# A minibinder for the EH domain of intersectin-1

The starting design was a helical minibinder of 64 residues that laid two helices against its target, an EH domain of human intersectin-1.

Target sequence: SRLKYRQLFNSHDKTMSGHLTGPQARTILMQSSLPQAQLASIWNLSDIDQDGKLTAEEFILAMHLIDVAMSGQPLPPVLPPEYIPPSFRR

Starting design: QNNLSNLSERERKIIQLIHLIRIAIEIIREYIRRGGSPEGREGFEFRLMMTIEGIIELIEDLAQ

Structure prediction before any mutation:
Amino acid sequence: SRLKYRQLFNSHDKTMSGHLTGPQARTILMQSSLPQAQLASIWNLSDIDQDGKLTAEEFILAMHLIDVAMSGQPLPPVLPPEYIPPSFRR
Amino acid sequence: QNNLSNLSERERKIIQLIHLIRIAIEIIREYIRRGGSPEGREGFEFRLMMTIEGIIELIEDLAQ
Repeated sequence: SRLKYRQLFNSHDKTMSGHLTGPQARTILMQSSLPQAQLASIWNLSDIDQDGKLTAEEFILAMHLIDVAMSGQPLPPVLPPEYIPPSFRR
Repeated sequence: QNNLSNLSERERKIIQLIHLIRIAIEIIREYIRRGGSPEGREGFEFRLMMTIEGIIELIEDLAQ
């Protein structure tokens, strides 16, 4: 599934910038038809470095969280430690 | 007893509302800490906007 999400990232990062801006990501997240509250939670969980853009790793996380939410599973209130890329761990 | 064993949809929305309010506070605290730096301001504004929209949606939903 990680490869699938990476390919989706590449298809939307048409400028090959290495990230998706907030508006770009919001457009993708809104296609899920999830409530705004869940989309906000997904964004805040996945934008780990809080720069308002999603790197490929952050986008992969966001798509996983969307999949969790769309399957009817509750979103975690905080990001589980094993989901945090090593570069962001203390 | 309805709120003891399994969370109702209403209770889940309230918990999510509290969570989003905490996130909004953290976004604002970070913005103030950094002195409102122009760098990253677009990101802070976007994060806050999404969070506030989610909060409003939950409040409107609960108020029905």

Helix 2 supplied most of the interface. Its Phe46, Arg47 and Met50 gathered around target Trp43, while its Thr51 hydrogen-bonded to target Asn44. Further along, binder Glu53 formed a salt bridge with target Arg26, and binder Glu57 hydrogen-bonded to the target backbone at Gln36 and Ala37. From helix 1, Gln16 and Leu20 rested against target Ala37, His19 against target Pro77, and Ile23 against target Asn44.

All structures and binding effects here were computed rather than measured, so experiments might tell a different story.

Step 1. Together, p.Gln16Asp and p.His19Asn were predicted to be harmless but no help, so the starting design was kept. Both helix 1 side chains became smaller, and they lost their respective contacts with target Ala37 and Pro77. Binder Thr51 also lost its hydrogen bond. New interactions may have compensated: binder Arg34 bonded to the backbone of target Gln50, and binder Glu39 paired with target Lys53.

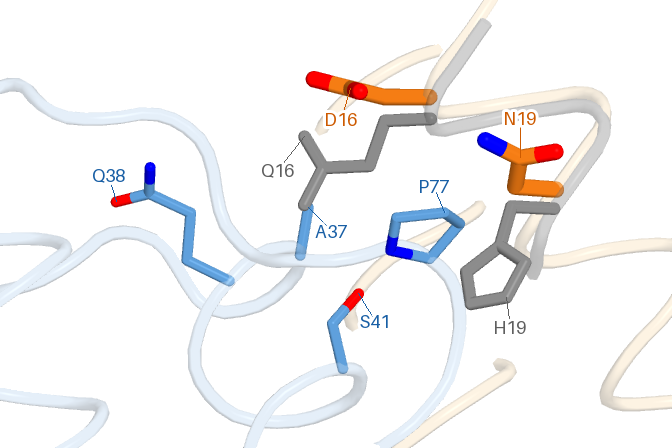
Substitutions p.Gln16Asp and p.His19Asn, with old side chains in gray, new ones in orange, and target Ala37, Gln38, Ser41 and Pro77 in blue. Each close-up shows one of several predicted models, with close polar atoms joined by dashes; some don't hold up in repeat predictions, and the text doesn't count them.

Step 2. The helix 2 substitutions p.Met49Tyr, p.Thr51Ile and p.Gly54Leu were predicted to impair binding severely. Binder Met49 had only grazed target Arg26, Thr51 had bonded to target Asn44, and Gly54 had lain just within reach of target Gln36 and Ala37. The variant could not be placed reliably, so its contacts were unknown. Isoleucine cannot make threonine's side-chain hydrogen bond, and leucine may have crowded the target helix, but neither effect was isolated.

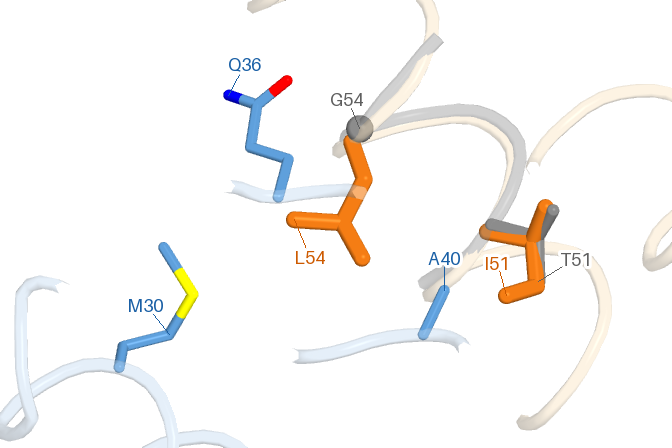
Substitutions p.Gly54Leu and p.Thr51Ile near target Met30, Gln36 and Ala40, with the old binder overlaid on the new pose.

Step 3. Combining p.Leu20Tyr with p.Phe46Thr was predicted to be very harmful. Binder Leu20 had touched target Ala37, and the Phe46 ring had covered target Gly22, Pro23, Arg26 and Trp43. No trustworthy arrangement emerged afterward. A small, polar threonine may have covered that patch poorly, or tyrosine may have been too bulky for leucine's place.

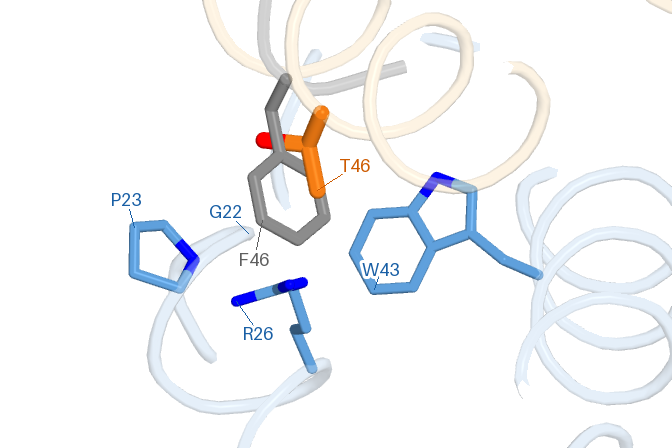
Substitution p.Phe46Thr beside target Gly22, Pro23, Arg26 and Trp43.

Step 4. With p.Gln16Ile and p.Met50Ser, predicted binding was greatly impaired. Binder Gln16 had leaned on target Ala37, while Met50 had reached a hydrophobic patch formed by target Leu39, Ala40 and Trp43. The new complex was too uncertain to interpret. Short, polar serine plausibly left that patch unfilled, although the helix 1 change may have contributed.

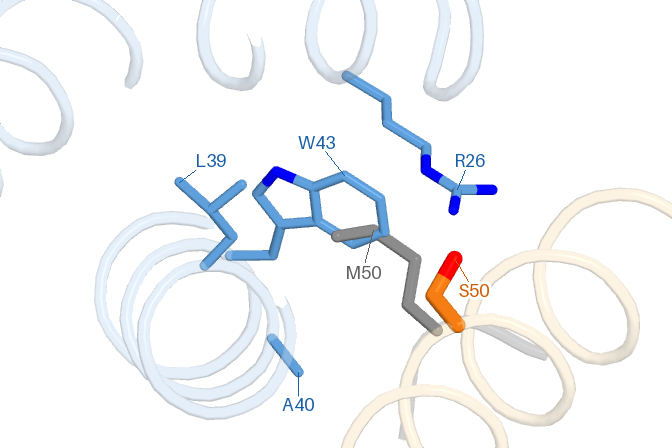
Substitution p.Met50Ser among target Arg26, Leu39, Ala40 and Trp43.

Step 5. The pair p.Ile27His and p.Glu57Gly was predicted to be harmful. On helix 1, His27 gained a hydrogen bond to target Asn44, which isoleucine had hardly reached. On helix 2, Gly57 gave up glutamate's hold on target Pro35, Gln36 and Ala37, and binder His19, Ile23 and Met50 lost contacts too. A carboxylate suits the exposed backbone amides at the start of a helix, so removing it probably cost more than histidine returned.

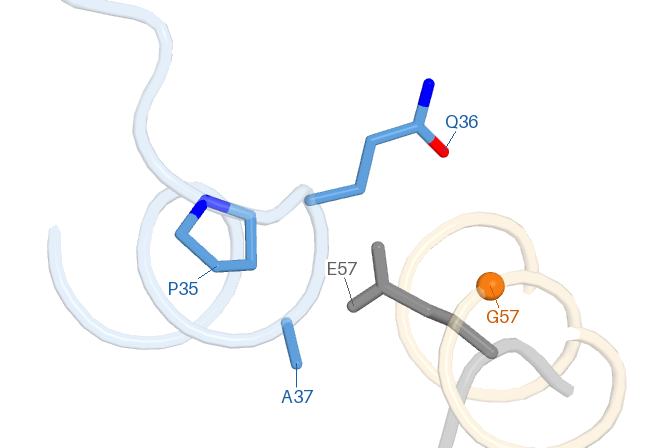
Substitution p.Glu57Gly next to target Pro35, Gln36 and Ala37.

Step 6. Introducing p.Met50Val and p.Gly54Leu was predicted to be strongly harmful. The binder no longer had a dependable position on the target. Valine is hydrophobic but may have been too short to replace methionine against target Leu39, Ala40 and Trp43. Leucine again added bulk where glycine had skimmed target Gln36 and Ala37, so either substitution could have been responsible.

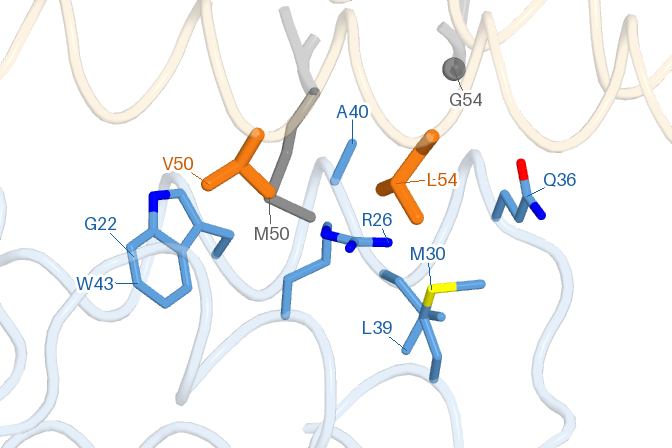
Substitutions p.Met50Val and p.Gly54Leu with target residues including Gln36, Leu39, Ala40 and Trp43.

Step 7. For p.Thr51His with p.Glu57His, the prediction was badly impaired binding. The original residues had hydrogen-bonded to target Asn44 and the target backbone at Gln36 and Ala37, whereas the variant gave no credible docking. Histidine can form hydrogen bonds, but its ring probably matched neither threonine's compact shape nor glutamate's reach and charge.

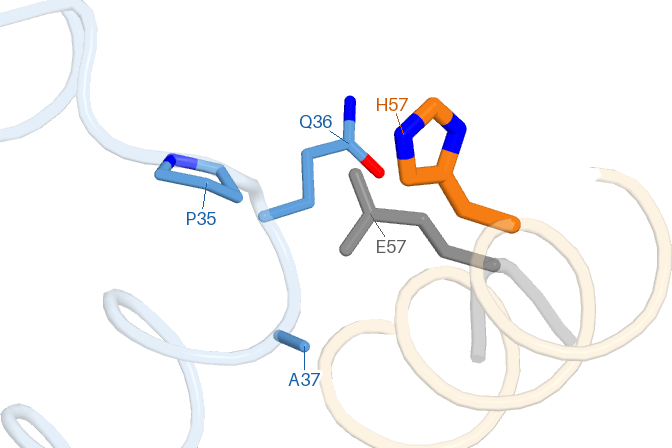
Substitution p.Glu57His alongside target Pro35, Gln36 and Ala37.

Step 8. Substitutions p.Phe46Ile and p.Gly54Asn were predicted to impair binding sharply. One removed the aromatic ring beside target Trp43, and the other introduced a side chain facing target Gln36 and Ala37. The resulting placement was doubtful, leaving no reliable contacts to assign blame. As in steps 2 and 6, crowding at binder position 54 was a possible cause.

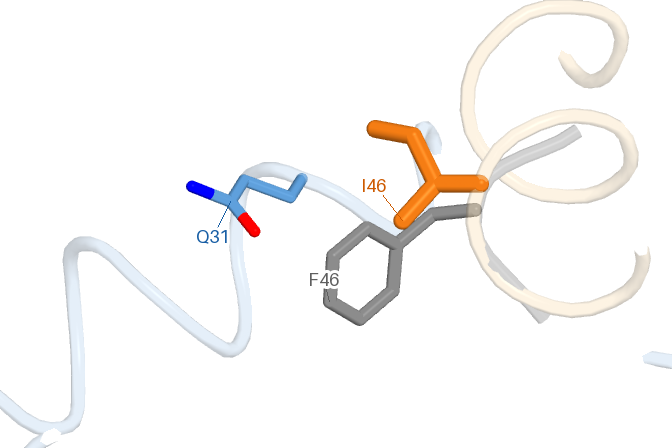
Substitution p.Phe46Ile and target Gln31, with the old binder overlaid on the new pose.

Step 9. Making p.Leu4Lys and p.Gly43Asp was predicted to be harmful. Binder position 4, in the N-terminal loop, had no lasting target contact before or after. On helix 2, Asp43 pressed against target Asp51 and Gly52, which glycine had only brushed, and bonded to the Gly52 backbone. However, it also sat near the negative charge of target Asp47. Repulsion in this particular arrangement, along with contacts lost by binder His19, Ile23 and Arg47, may have outweighed the gain.

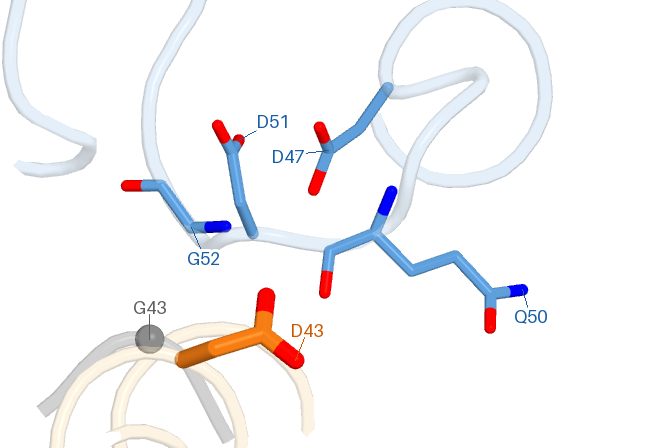
Substitution p.Gly43Asp near target Asp47, Gln50, Asp51 and Gly52.

Step 10. Together, p.His19Gln and p.Arg47His were predicted to improve binding, and this variant became the best design so far. Binder Arg47 had stretched along target Trp43 and Gln50. Histidine kept the Trp43 contact and both touched and hydrogen-bonded to target Asn44, while binder Thr51 lost its own bond to that residue. Because Gln19 only grazed target Pro77, the compact, polar ring at position 47 seemed the likelier contributor, though it was not tested alone.

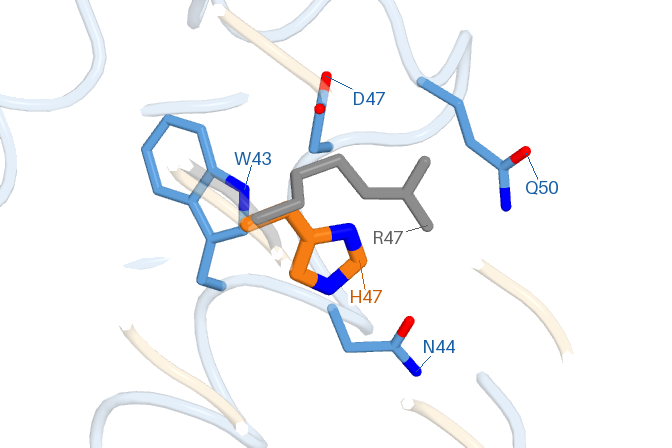
Substitution p.Arg47His with target Trp43, Asn44, Asp47 and Gln50.

Step 11. Adding p.Asn3Pro, p.Ser5Ala and p.Thr51Asn was predicted to be helpful, and all three were carried forward. Binder Thr51 had been making only faint contact with target Ala40. Asparagine's longer side chain hydrogen-bonded to target Asn44, a natural pairing because amides both donate and accept such bonds. Binder Gln16 also gained a bond to target Ser41. Loop positions 3 and 5 made no consistent target contact, so any benefit from them was presumably indirect.

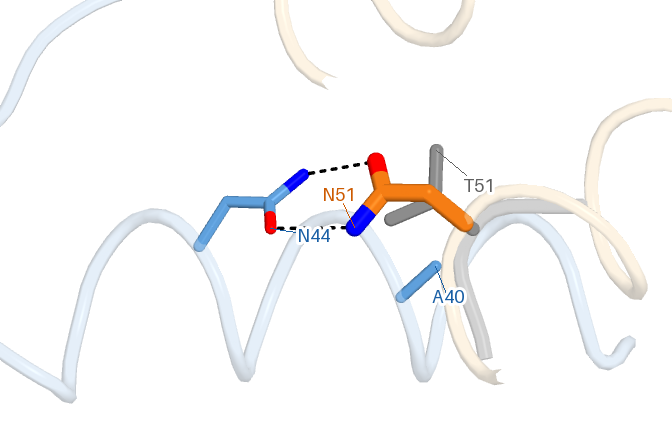
Substitution p.Thr51Asn beside target Ala40 and Asn44.

Step 12. The combination of p.Leu4Ser, p.Asn51Ile and p.Glu53Asp was predicted to impair binding and was discarded. Binder Ile51 traded the hydrogen bond to target Asn44 for a nonpolar contact with target Ala40. The shorter Asp53 kept the salt bridge to target Arg26 but no longer reached target Gln36, and loop position 4 stayed uninvolved. Binder Gln16 also lost its hydrogen bonds, and Met50 slipped off target Leu39, suggesting a generally looser fit.

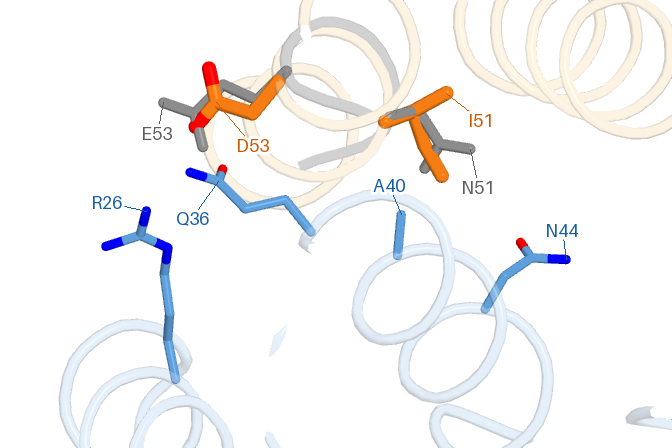
Substitutions p.Glu53Asp and p.Asn51Ile with target Arg26, Gln36, Ala40 and Asn44.

Step 13. With p.Gln16Tyr and p.Phe46Ile, binding was predicted to improve, and both joined the best design so far. Binder Gln16 had engaged target Ala37 and Ser41, whereas tyrosine lay against target Leu75 and bonded to its backbone, a role suited to a ring bearing a hydroxyl. Binder Asn2, Pro3 and Leu4 also settled onto target Pro76 and Pro77. Ile46 retained contact with target Pro23, Arg26 and Trp43 but not Gly22, and binder Glu53 lost its salt bridge. The wider grip on the target loop may explain the net gain. Isoleucine's acceptance here also cast suspicion on Asn54 in step 8, although the backgrounds differed.

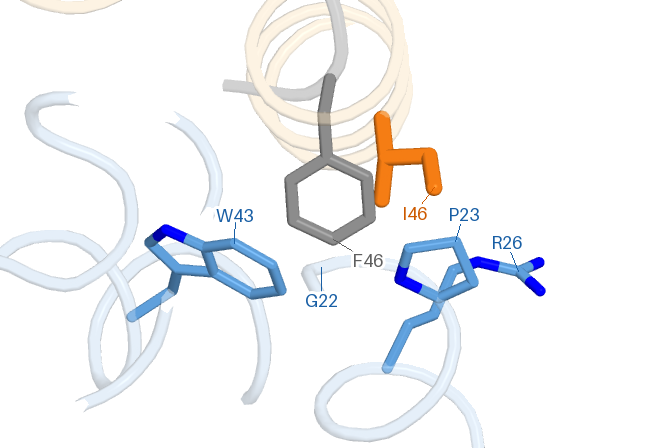
Substitution p.Phe46Ile among target Gly22, Pro23, Arg26 and Trp43.

Step 14. The pair p.Gly43Asp and p.His47Arg was predicted to be harmless, leaving binding about the same, and was not adopted. This time binder Asp43 formed a salt bridge with target Lys53 and bonded to the backbone of target Gly22. Binder Arg47 paired with target Asp47 and bonded to the backbone of target Gln50, and binder Glu53 regained its salt bridge. These gains were perhaps offset because position 47 lost its bond to target Asn44 and Ile46 left target Trp43.

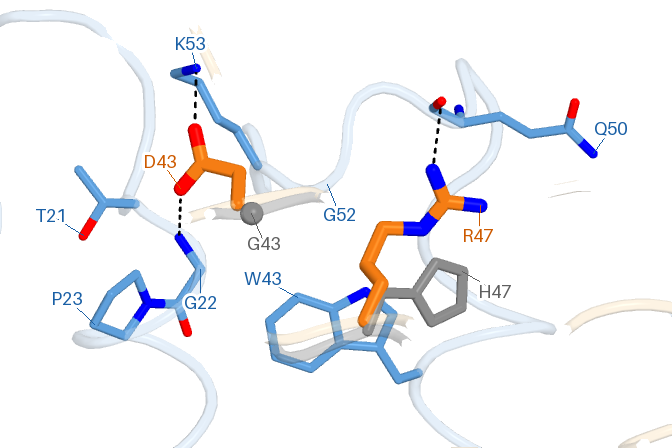
Substitutions p.His47Arg and p.Gly43Asp with target residues including Gly22, Trp43, Gln50, Gly52 and Lys53.

Step 15. Substitutions p.Tyr16Arg, p.Glu42Ser and p.His47Arg were predicted to be highly harmful. Binder Arg16 touched target Ala37 instead of Leu75, and Ser42 lost glutamate's contact with target Pro23. Binder Arg47 rested on target Gly52, abandoning target Trp43 and Asn44. Weakening several sites at once probably overwhelmed the gains elsewhere, which included the salt bridge from binder Glu53.

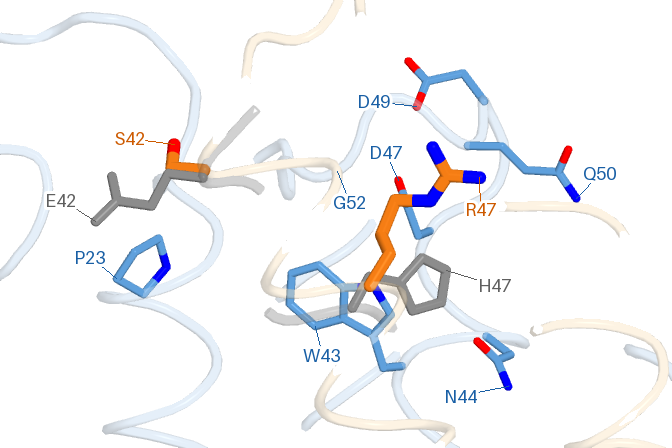
Substitutions p.His47Arg and p.Glu42Ser with target residues including Pro23, Trp43, Asn44 and Gly52.

The best design overall came from step 13 and carried p.Asn3Pro, p.Ser5Ala, p.Gln16Tyr, p.His19Gln, p.Phe46Ile, p.Arg47His and p.Thr51Asn. It was predicted to bind far better than the start, with moderate confidence in its modelled interface.

Final design: QNPLANLSERERKIIYLIQLIRIAIEIIREYIRRGGSPEGREGFEIHLMMNIEGIIELIEDLAQ

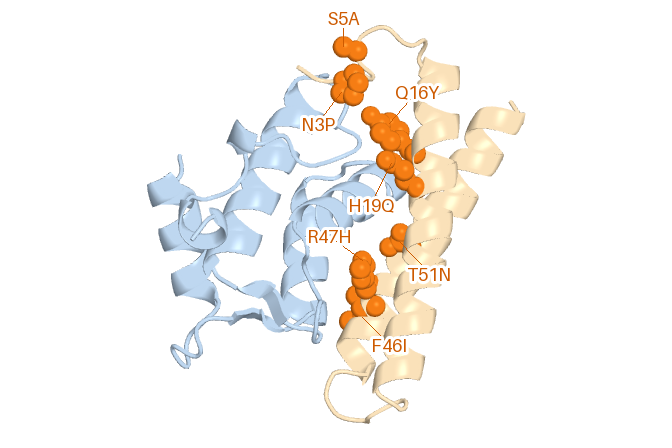
The final complex, with the target in pale blue, the binder in pale orange, and side chains that differ from the start as orange spheres.

For this target, the predictions favored hydrophobic cover around its Trp43, supplied by isoleucine or phenylalanine at binder position 46 and a long methionine at 50. They also favored hydrogen-bonding partners around that core: binder His47 and Asn51 for target Asn44, and binder Glu57 for the target backbone at Gln36 and Ala37. Binder Leu20 and Leu58 covered target Ala37, while binder Tyr16, Gln19 and the N-terminal residues extended the interface along the target loop from Pro74 to Pro77.

The predictions disfavored variants that enlarged binder Gly54, shortened Met50, replaced Glu57, or placed threonine at 46 or isoleucine at 51. Extra salt bridges brought no predicted advantage when contacts with target Trp43 and Asn44 were lost. Because every step combined substitutions, these preferences for individual positions remained inferences.